User: The target is a GRAM domain-containing protein: MKTPSRKYLLTVAATFYDTNNRLKEKHIEGKIKVTKENLVFVATSKTNRLYKKEILLNEIVDIVKKNSLGFIPNILIFKTNEGDFKFAVYAREQLLQLISNLLKEN

The starting minibinder is: DEDEEEDEEDELELRIKKKFQSAQKELENEDEEEGEDEDDTEKKRKKKEKKYRAFEKLVRAIEKIIKNNGNGNGKEILVIIKQYVKGYLDQLQ

Structure prediction before any mutation:
């Protein structure tokens, strides 16, 4: 049992583009889980099962949309005080709508 | 950083883009023909099945393009398209 039990407002499949080194992006498959306070990316592969990235909603200064390959509208970049976090999210617009609503409530 | 400077990837990407756009256009045409028939639940279900088949056909066509070119980047392109297609189909529910 994982404690505490947590209610997520939305869970979407996502790929995190880890850019520790600008020479090579590492692509990590996982899911973005949304709460009222944050986005939590959790990797789904066995080799990355402990990989977790948290982005506080109140630290997001901008959200940039881009297209993979120039025509696939699935890239989001969260610009924060701690840096930029790039994801491929196929339900990108659903995620953006929820985040926009949450930012208005805060 | 993706741009137009890599000719080999641009050629493969262009072929895949055309297939992707053609499939999207077919699906958009079916949506406009739907009209505002609210009572046709059977029609909605058949429309979902057509969309699943159209995207399955798209994925197979792209798989052929990538296989025939033999490039290492083709697998990444296919993963991106499959993830997008799955997400789109999930939101049709």
């Amino acid at each position: 049992m994982k404690t505490p039990s947590r209610k997520y407002l939305l869970t979407v499949a996502a790929t995190f583009y880890d850019t520790n080194n600008r020479l090579k992006e590492k692509h990590i498959e996982g899911k973005i889980k949304v709460t009222k306070e944050n986005l939590v990316f959790v990797a789904t592969s066995k080799t990355n099962r402990l990989y977790k990235k948290e982005i506080l909603l109140n630290e997001i200064v901008d959200i940039v949309k881009k297209n993979s390959l120039g025509f696939i509208p699935n890239i989001l970049i969260f610009k924060t005080n701690e840096g930029d976090f790039k994801f491929a999210v196929y339900a990108r617009e659903q995620l953006l709508q929820l985040i926009s609503n949450l930012l208005k409530e805060n | 950083d993706e741009d137009e400077e890599e000719d080999e990837e641009d050629e493969l990407e262009l072929r895949i883009k055309k297939k992707f756009q053609s499939a999207q256009k077919e699906l958009e045409n079916e949506d406009e023909e739907e009209g505002e028939d609210e009572d046709d639940t059977e029609k909605k279900r058949k429309k979902k099945e057509k969309k699943y088949r159209a995207f399955e056909k798209l994925v197979r066509a792209i798989e052929k393009i990538i296989k025939n070119n033999g490039n290492g980047n083709g697998k990444e392109i296919l993963v991106i398209i499959k993830q997008y297609v799955k997400g789109y189909l999930d939101q049709l529910q």

Model: Every structure and binding outcome discussed here is a computational prediction, and none is an experimental measurement.

User: What does K51F/G87N do to the binder in the first round?

Model: Lys51 sits in helix 2 and Gly87 in helix 3, with no assignable contacts because the starting binder cannot be placed reliably on the target. Predicted affinity stays about the same. The variant has no dependable placement either, so the starting design remains the current lead.

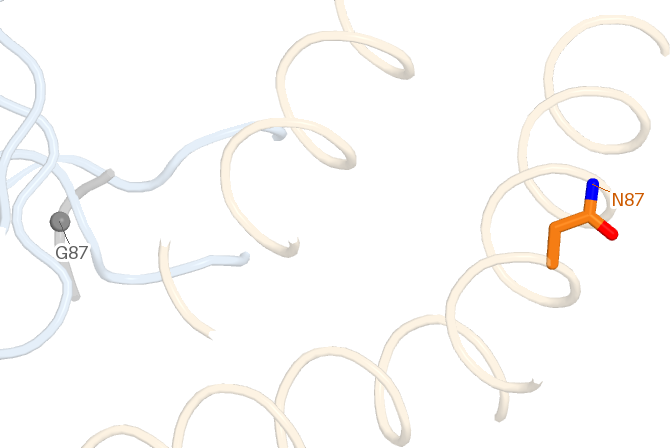
Binder change G87N, with no target residue near enough to draw; close-ups show old side chains in gray, new ones in orange and target residues in blue. Here and below, any dashes link polar atoms that lie close in one sampled model; the text counts only contacts that most of the models share.

User: What about E76D/V79I?

Model: Glu76 and Val79 lie in binder helix 3, their partners likewise unknown. There is no real predicted gain or loss. Both changes preserve the side chain's character, acidic or hydrophobic, and the binding position stays uncertain. Neither is kept.

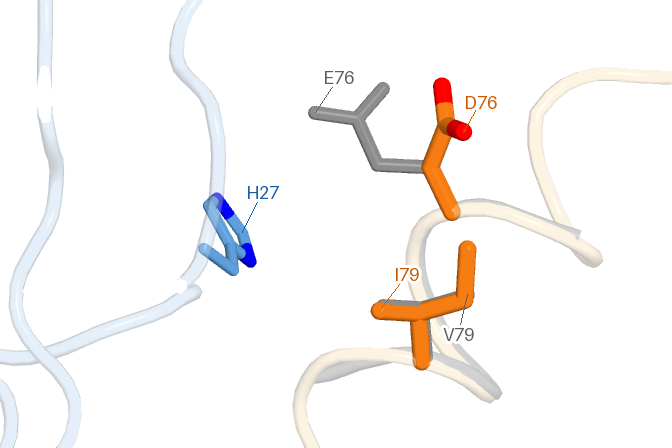
E76D/V79I, shown with target His27.

User: Next is E2T/Q83I. How does it fare?

Model: Glu2 in binder helix 1 and Gln83 in helix 3 have no defined partners. The pair is predicted to improve binding and becomes the current lead. The binder now takes a definite position, with Ile83 against target Thr15, Tyr17 and His27, while Thr2 makes no lasting contact. A branched hydrophobic side chain plausibly covers these strand residues better than polar glutamine, although neither change is tested alone.

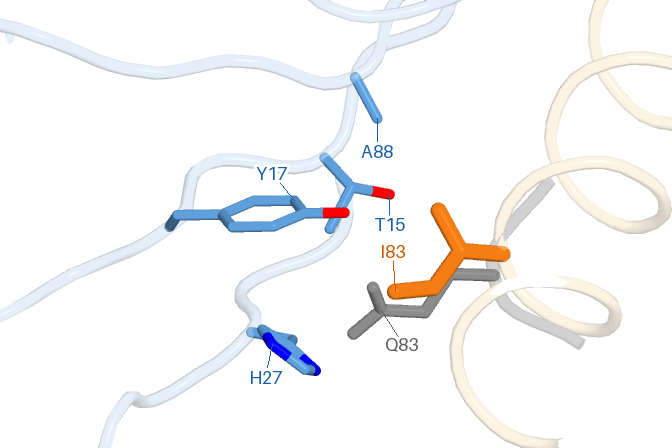
Q83I beside target Thr15, Tyr17, His27 and Ala88.

User: What happens with Q91D?

Model: Gln91, in binder helix 3, hydrogen bonds to the backbone of target Ala13 and leans on target Tyr90. The modelled interaction is about as strong as before. Aspartate keeps the backbone bond and rests against Ala13 instead, which may explain the even trade. The current lead stands.

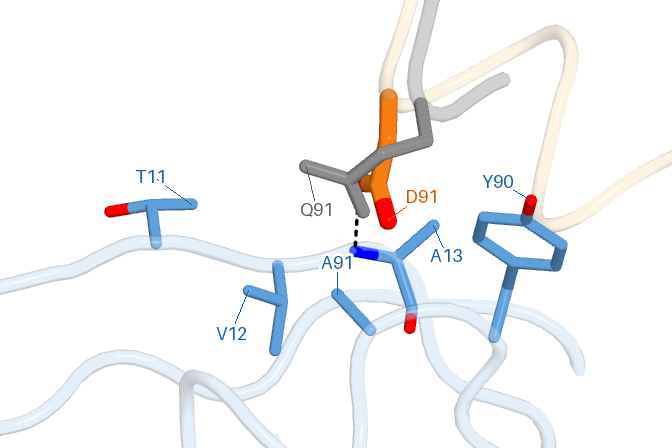
Q91D near target Val12, Ala13 and Tyr90.

User: And I80M/D90E?

Model: On binder helix 3, Ile80 contacts target Leu69, and Asp90 grazes target Ala13. Predicted affinity hardly moves, so neither change is carried forward. Methionine offers Leu69 another hydrophobic partner, and the longer glutamate makes fuller contact with Ala13, apparently to little effect.

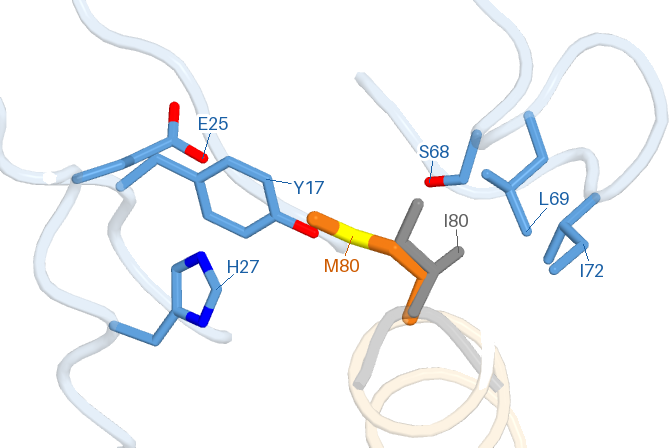
I80M with target residues including Ser68, Leu69 and Ile72.

User: What does I83F do?

Model: Binder Ile83 lies against target Thr15, Tyr17 and His27. With phenylalanine, predicted affinity decreases sharply. The binder loses its reliable placement, which suggests that a large, rigid ring does not fit where isoleucine does. Ile83 stays.

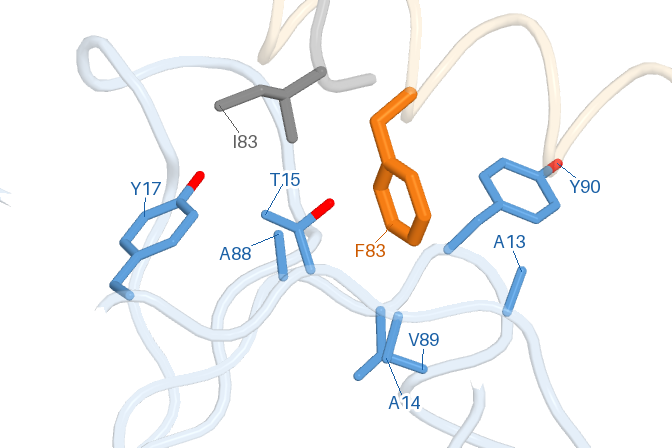
I83F with target residues including Thr15, Tyr17 and Ala88.

User: How does G87N behave by itself?

Model: Binder Gly87 only brushes target Ala13 and Tyr90. The modelled interface improves, and the change joins the current lead. Asn87 nestles against target Ala13 and Ala14 and hydrogen bonds to Thr15 and the backbone of Ala88, while binder Gln91 gains contact with target Val12. The amide seems to fill a gap and satisfy polar groups on the strands. It brought no predicted gain alongside K51F in round one, perhaps because it needs Ile83 to position the helix.

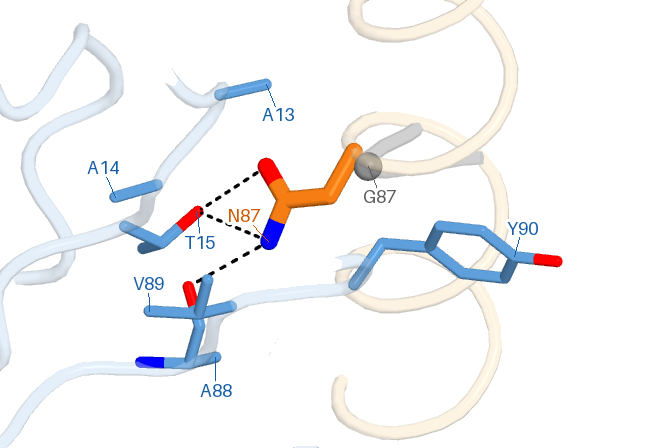
G87N among target Ala13, Ala14, Thr15 and Ala88.

User: What comes of A54I/N87Q?

Model: Ala54, in binder helix 2, has no consistent target partner, and Asn87 makes the contacts just described. Predicted binding is essentially level, so the current lead is retained. Ile54 finds no partner either. Gln87 keeps both hydrogen bonds and adds one to the backbone of target Tyr90, but leaves Ala14. Binder Gln91 also loses its bond to target Ala13 and its contacts with Val12 and Ala91, so gains and losses may cancel.

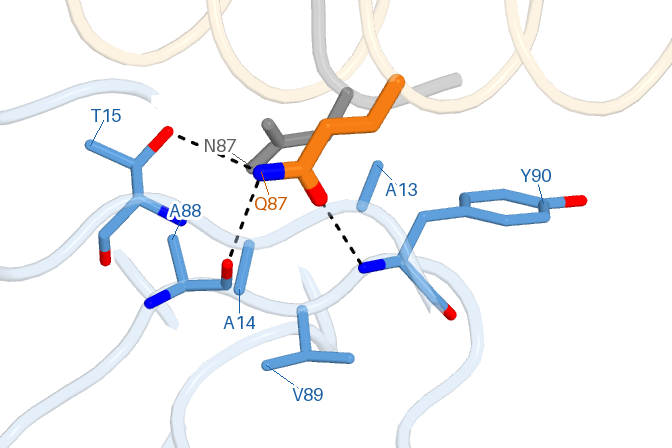
N87Q with target Ala13, Thr15, Ala88 and Tyr90.

User: How about K17T/K86R?

Model: Lys17 in binder helix 1 lies against target Phe71, and Lys86 in helix 3 forms a salt bridge with target Glu29. The pair is predicted to impair binding and is dropped. Thr17 still touches Phe71 and Arg86 still pairs with Glu29, so the contacts do not explain the result, and neither change can be singled out.

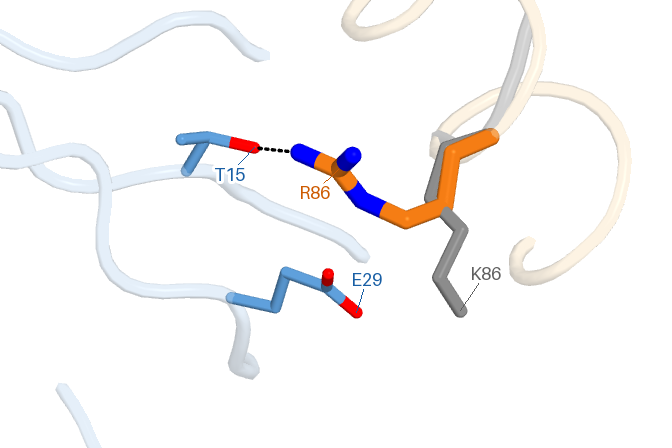
K86R beside target Thr15 and Glu29.

User: What is the effect of F20G/I80L?

Model: Phe20, in binder helix 1, meets Phe71 and Ile72 in a target loop, and binder Ile80 meets Leu69 in the same loop. The predicted loss is large, leaving no trustworthy placement, and the pair is discarded. Glycine removes the whole ring from a hydrophobic patch and tends to destabilize helices. That is a likely cause, though Leu80 may contribute.

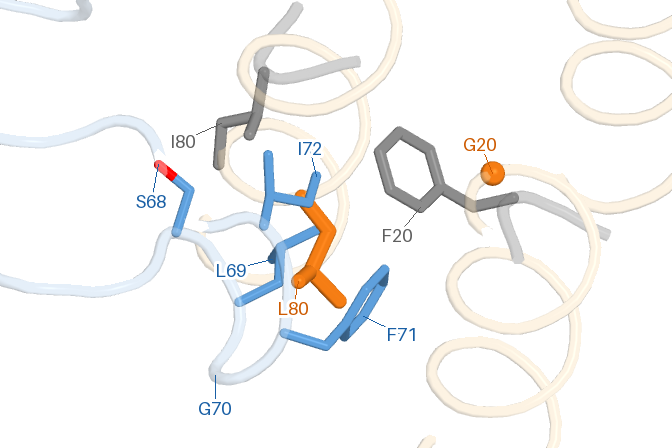
F20G/I80L with target Leu69, Phe71 and Ile72.

User: Where does E13L/Q91D come out?

Model: Glu13, in binder helix 1, skims target Leu69 and Phe71. Binder Gln91 now touches target Val12, Tyr90 and Ala91 and bonds to the Ala13 backbone. Predicted affinity increases, and both changes enter the current lead. Leu13 settles against Leu69 and Phe71, while Asp91 contacts only Ala13, keeping the bond. Leucine probably suits that oily loop better than a charged glutamate. The neutral result for Q91D alone supports this reading, though it comes from an earlier lead.

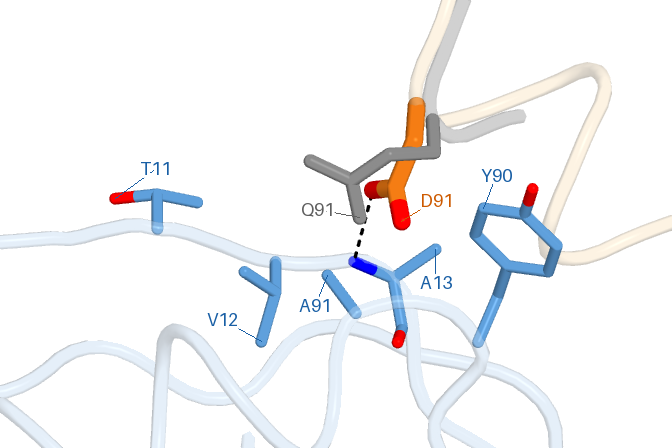
Q91D alongside target Val12, Ala13, Tyr90 and Ala91.

User: What follows from F20W/D90P?

Model: Binder Phe20 rests on target Phe71 and Ile72, while binder Asp90 scarcely reaches target Ala13. The modelled interface deteriorates severely, and neither change is kept. With no reliable placement, there are no new contacts to read. Tryptophan may be too bulky for the loop, proline may disrupt helix 3, or both.

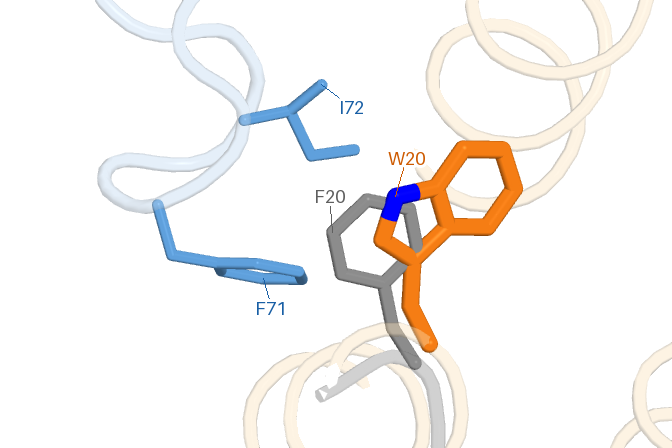
F20W with target Phe71 and Ile72.

User: And K17F/I83L?

Model: Binder Lys17 touches target Phe71, and binder Ile83 covers target Thr15, Tyr17 and His27. The modelled interaction gets much weaker, and the binder's position becomes uncertain, so the current lead stands. Together with I83F, this suggests that position 83 needs isoleucine's particular shape as well as its hydrophobicity, but Phe17 could also be responsible.

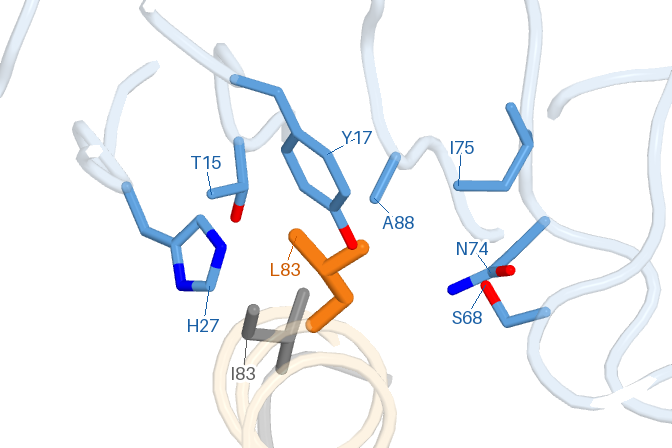
I83L with target residues including Thr15, Tyr17 and His27.

User: What does N87Q do alone?

Model: Binder Asn87 sits on target Ala13 and Ala14, bonding to Thr15 and the Ala88 backbone. Predicted affinity decreases, so asparagine stays. Glutamine retains all those contacts and adds a bond to the backbone of target Tyr90, so the contacts alone do not account for the loss. Its longer, more flexible side chain may cost more to hold in place. Any such cost seems to depend on context, since N87Q is neutral when paired with A54I on an earlier lead.

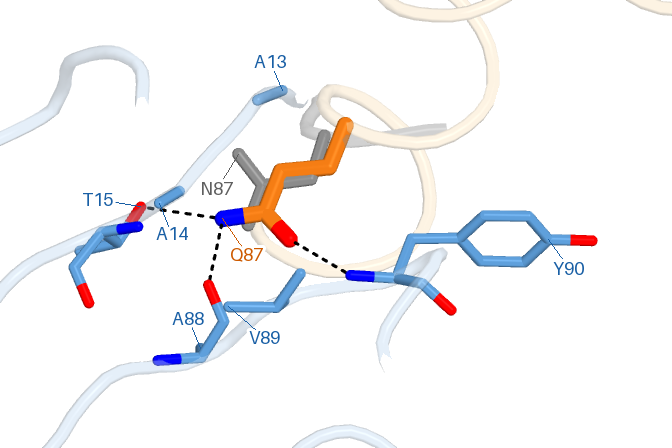
N87Q among target Ala13, Ala14, Thr15, Ala88 and Tyr90.

User: How does V79R/Y88G compare?

Model: In binder helix 3, Val79 makes only glancing contact with target His27, and Tyr88 lies against target Tyr90. The result is a predicted gain, making this the current lead. Arg79 hydrogen bonds to His27, while Gly88 hardly reaches Tyr90. Elsewhere, binder Ile16, Phe20 and Phe55 gain contacts with target Phe71, Pro73 and Tyr90, respectively, and binder Leu13 leaves Phe71. Arginine's reach may help, and removing the tyrosine may let the helices settle differently, but the two effects cannot be separated.

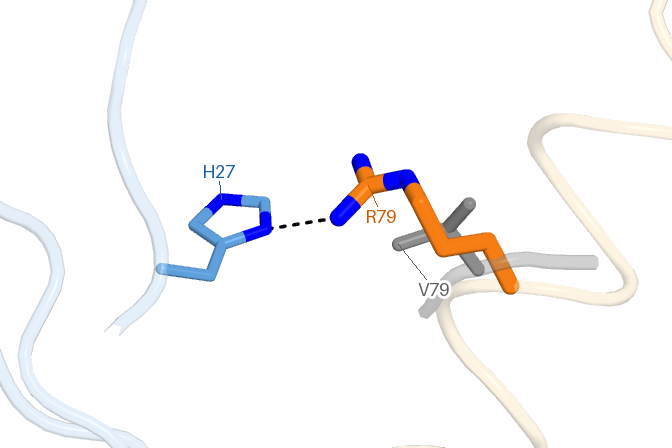
V79R beside target His27.

User: What about I80D/D90A?

Model: Binder Ile80 contacts target Leu69, and binder Asp90 lightly brushes target Ala13. Predicted affinity is roughly unchanged, and the pair is not adopted. Asp80 still meets Leu69 and Ala90 remains marginal, while binder Arg79 loses its bond to target His27. This suggests that neither that bond nor a hydrophobic residue at position 80 is essential.

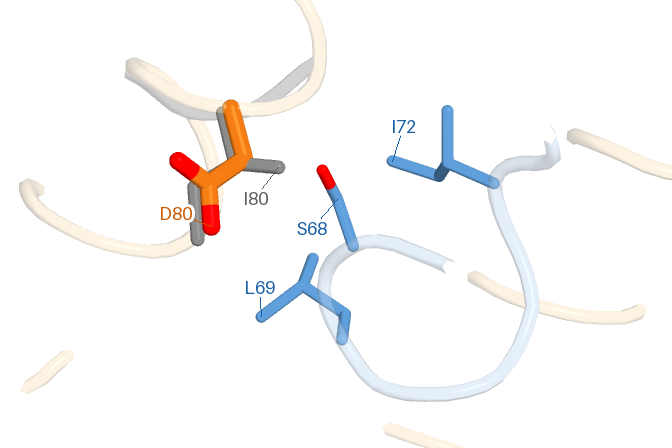
I80D with target Ser68, Leu69 and Ile72.

User: Which design is best overall?

Model: It is the lead from round fifteen, carrying E2T/E13L/V79R/Q83I/G87N/Y88G/Q91D. Its predicted binding is far stronger than that of the starting design, and its interface is modelled with confidence.

Its sequence is: DTDEEEDEEDELLLRIKKKFQSAQKELENEDEEEGEDEDDTEKKRKKKEKKYRAFEKLVRAIEKIIKNNGNGNGKEILRIIKIYVKNGLDDLQ

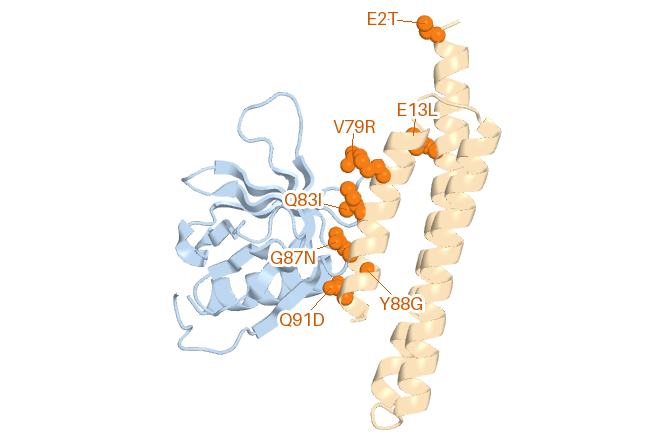
The whole final complex, with the target pale blue, the binder pale orange and side chains that differ from the start as orange spheres.

User: So what does this target want from a binder?

Model: Along the target's strands, the predictions favor isoleucine at binder position 83, against Thr15, Tyr17 and His27, and asparagine at 87, bonding to Thr15 and the Ala88 backbone. Polar contacts flank them: binder Arg79, Lys86 and Asp91 meet target His27, Glu29 and the Ala13 backbone, respectively.

At the target's loops, they favor hydrophobic cover. Binder Phe20 spans target Phe71, Ile72 and Pro73, with binder Ile16 and Lys17 also on Phe71. Binder Ile77 and Ile80 meet target Leu69, binder Ile81 and Tyr84 meet target Ile72, and binder Phe55 and Tyr84 meet target Tyr90. Leucine at binder position 13 and glycine at 88 each belong to a favorable pair, while 80, 90 and 91 tolerate some variety.

The predictions argue against phenylalanine at binder position 83 and, less consistently, glutamine at 87. Paired changes also urge caution over replacing Phe20 or Lys17, or placing leucine at 83, arginine at 86 or proline at 90.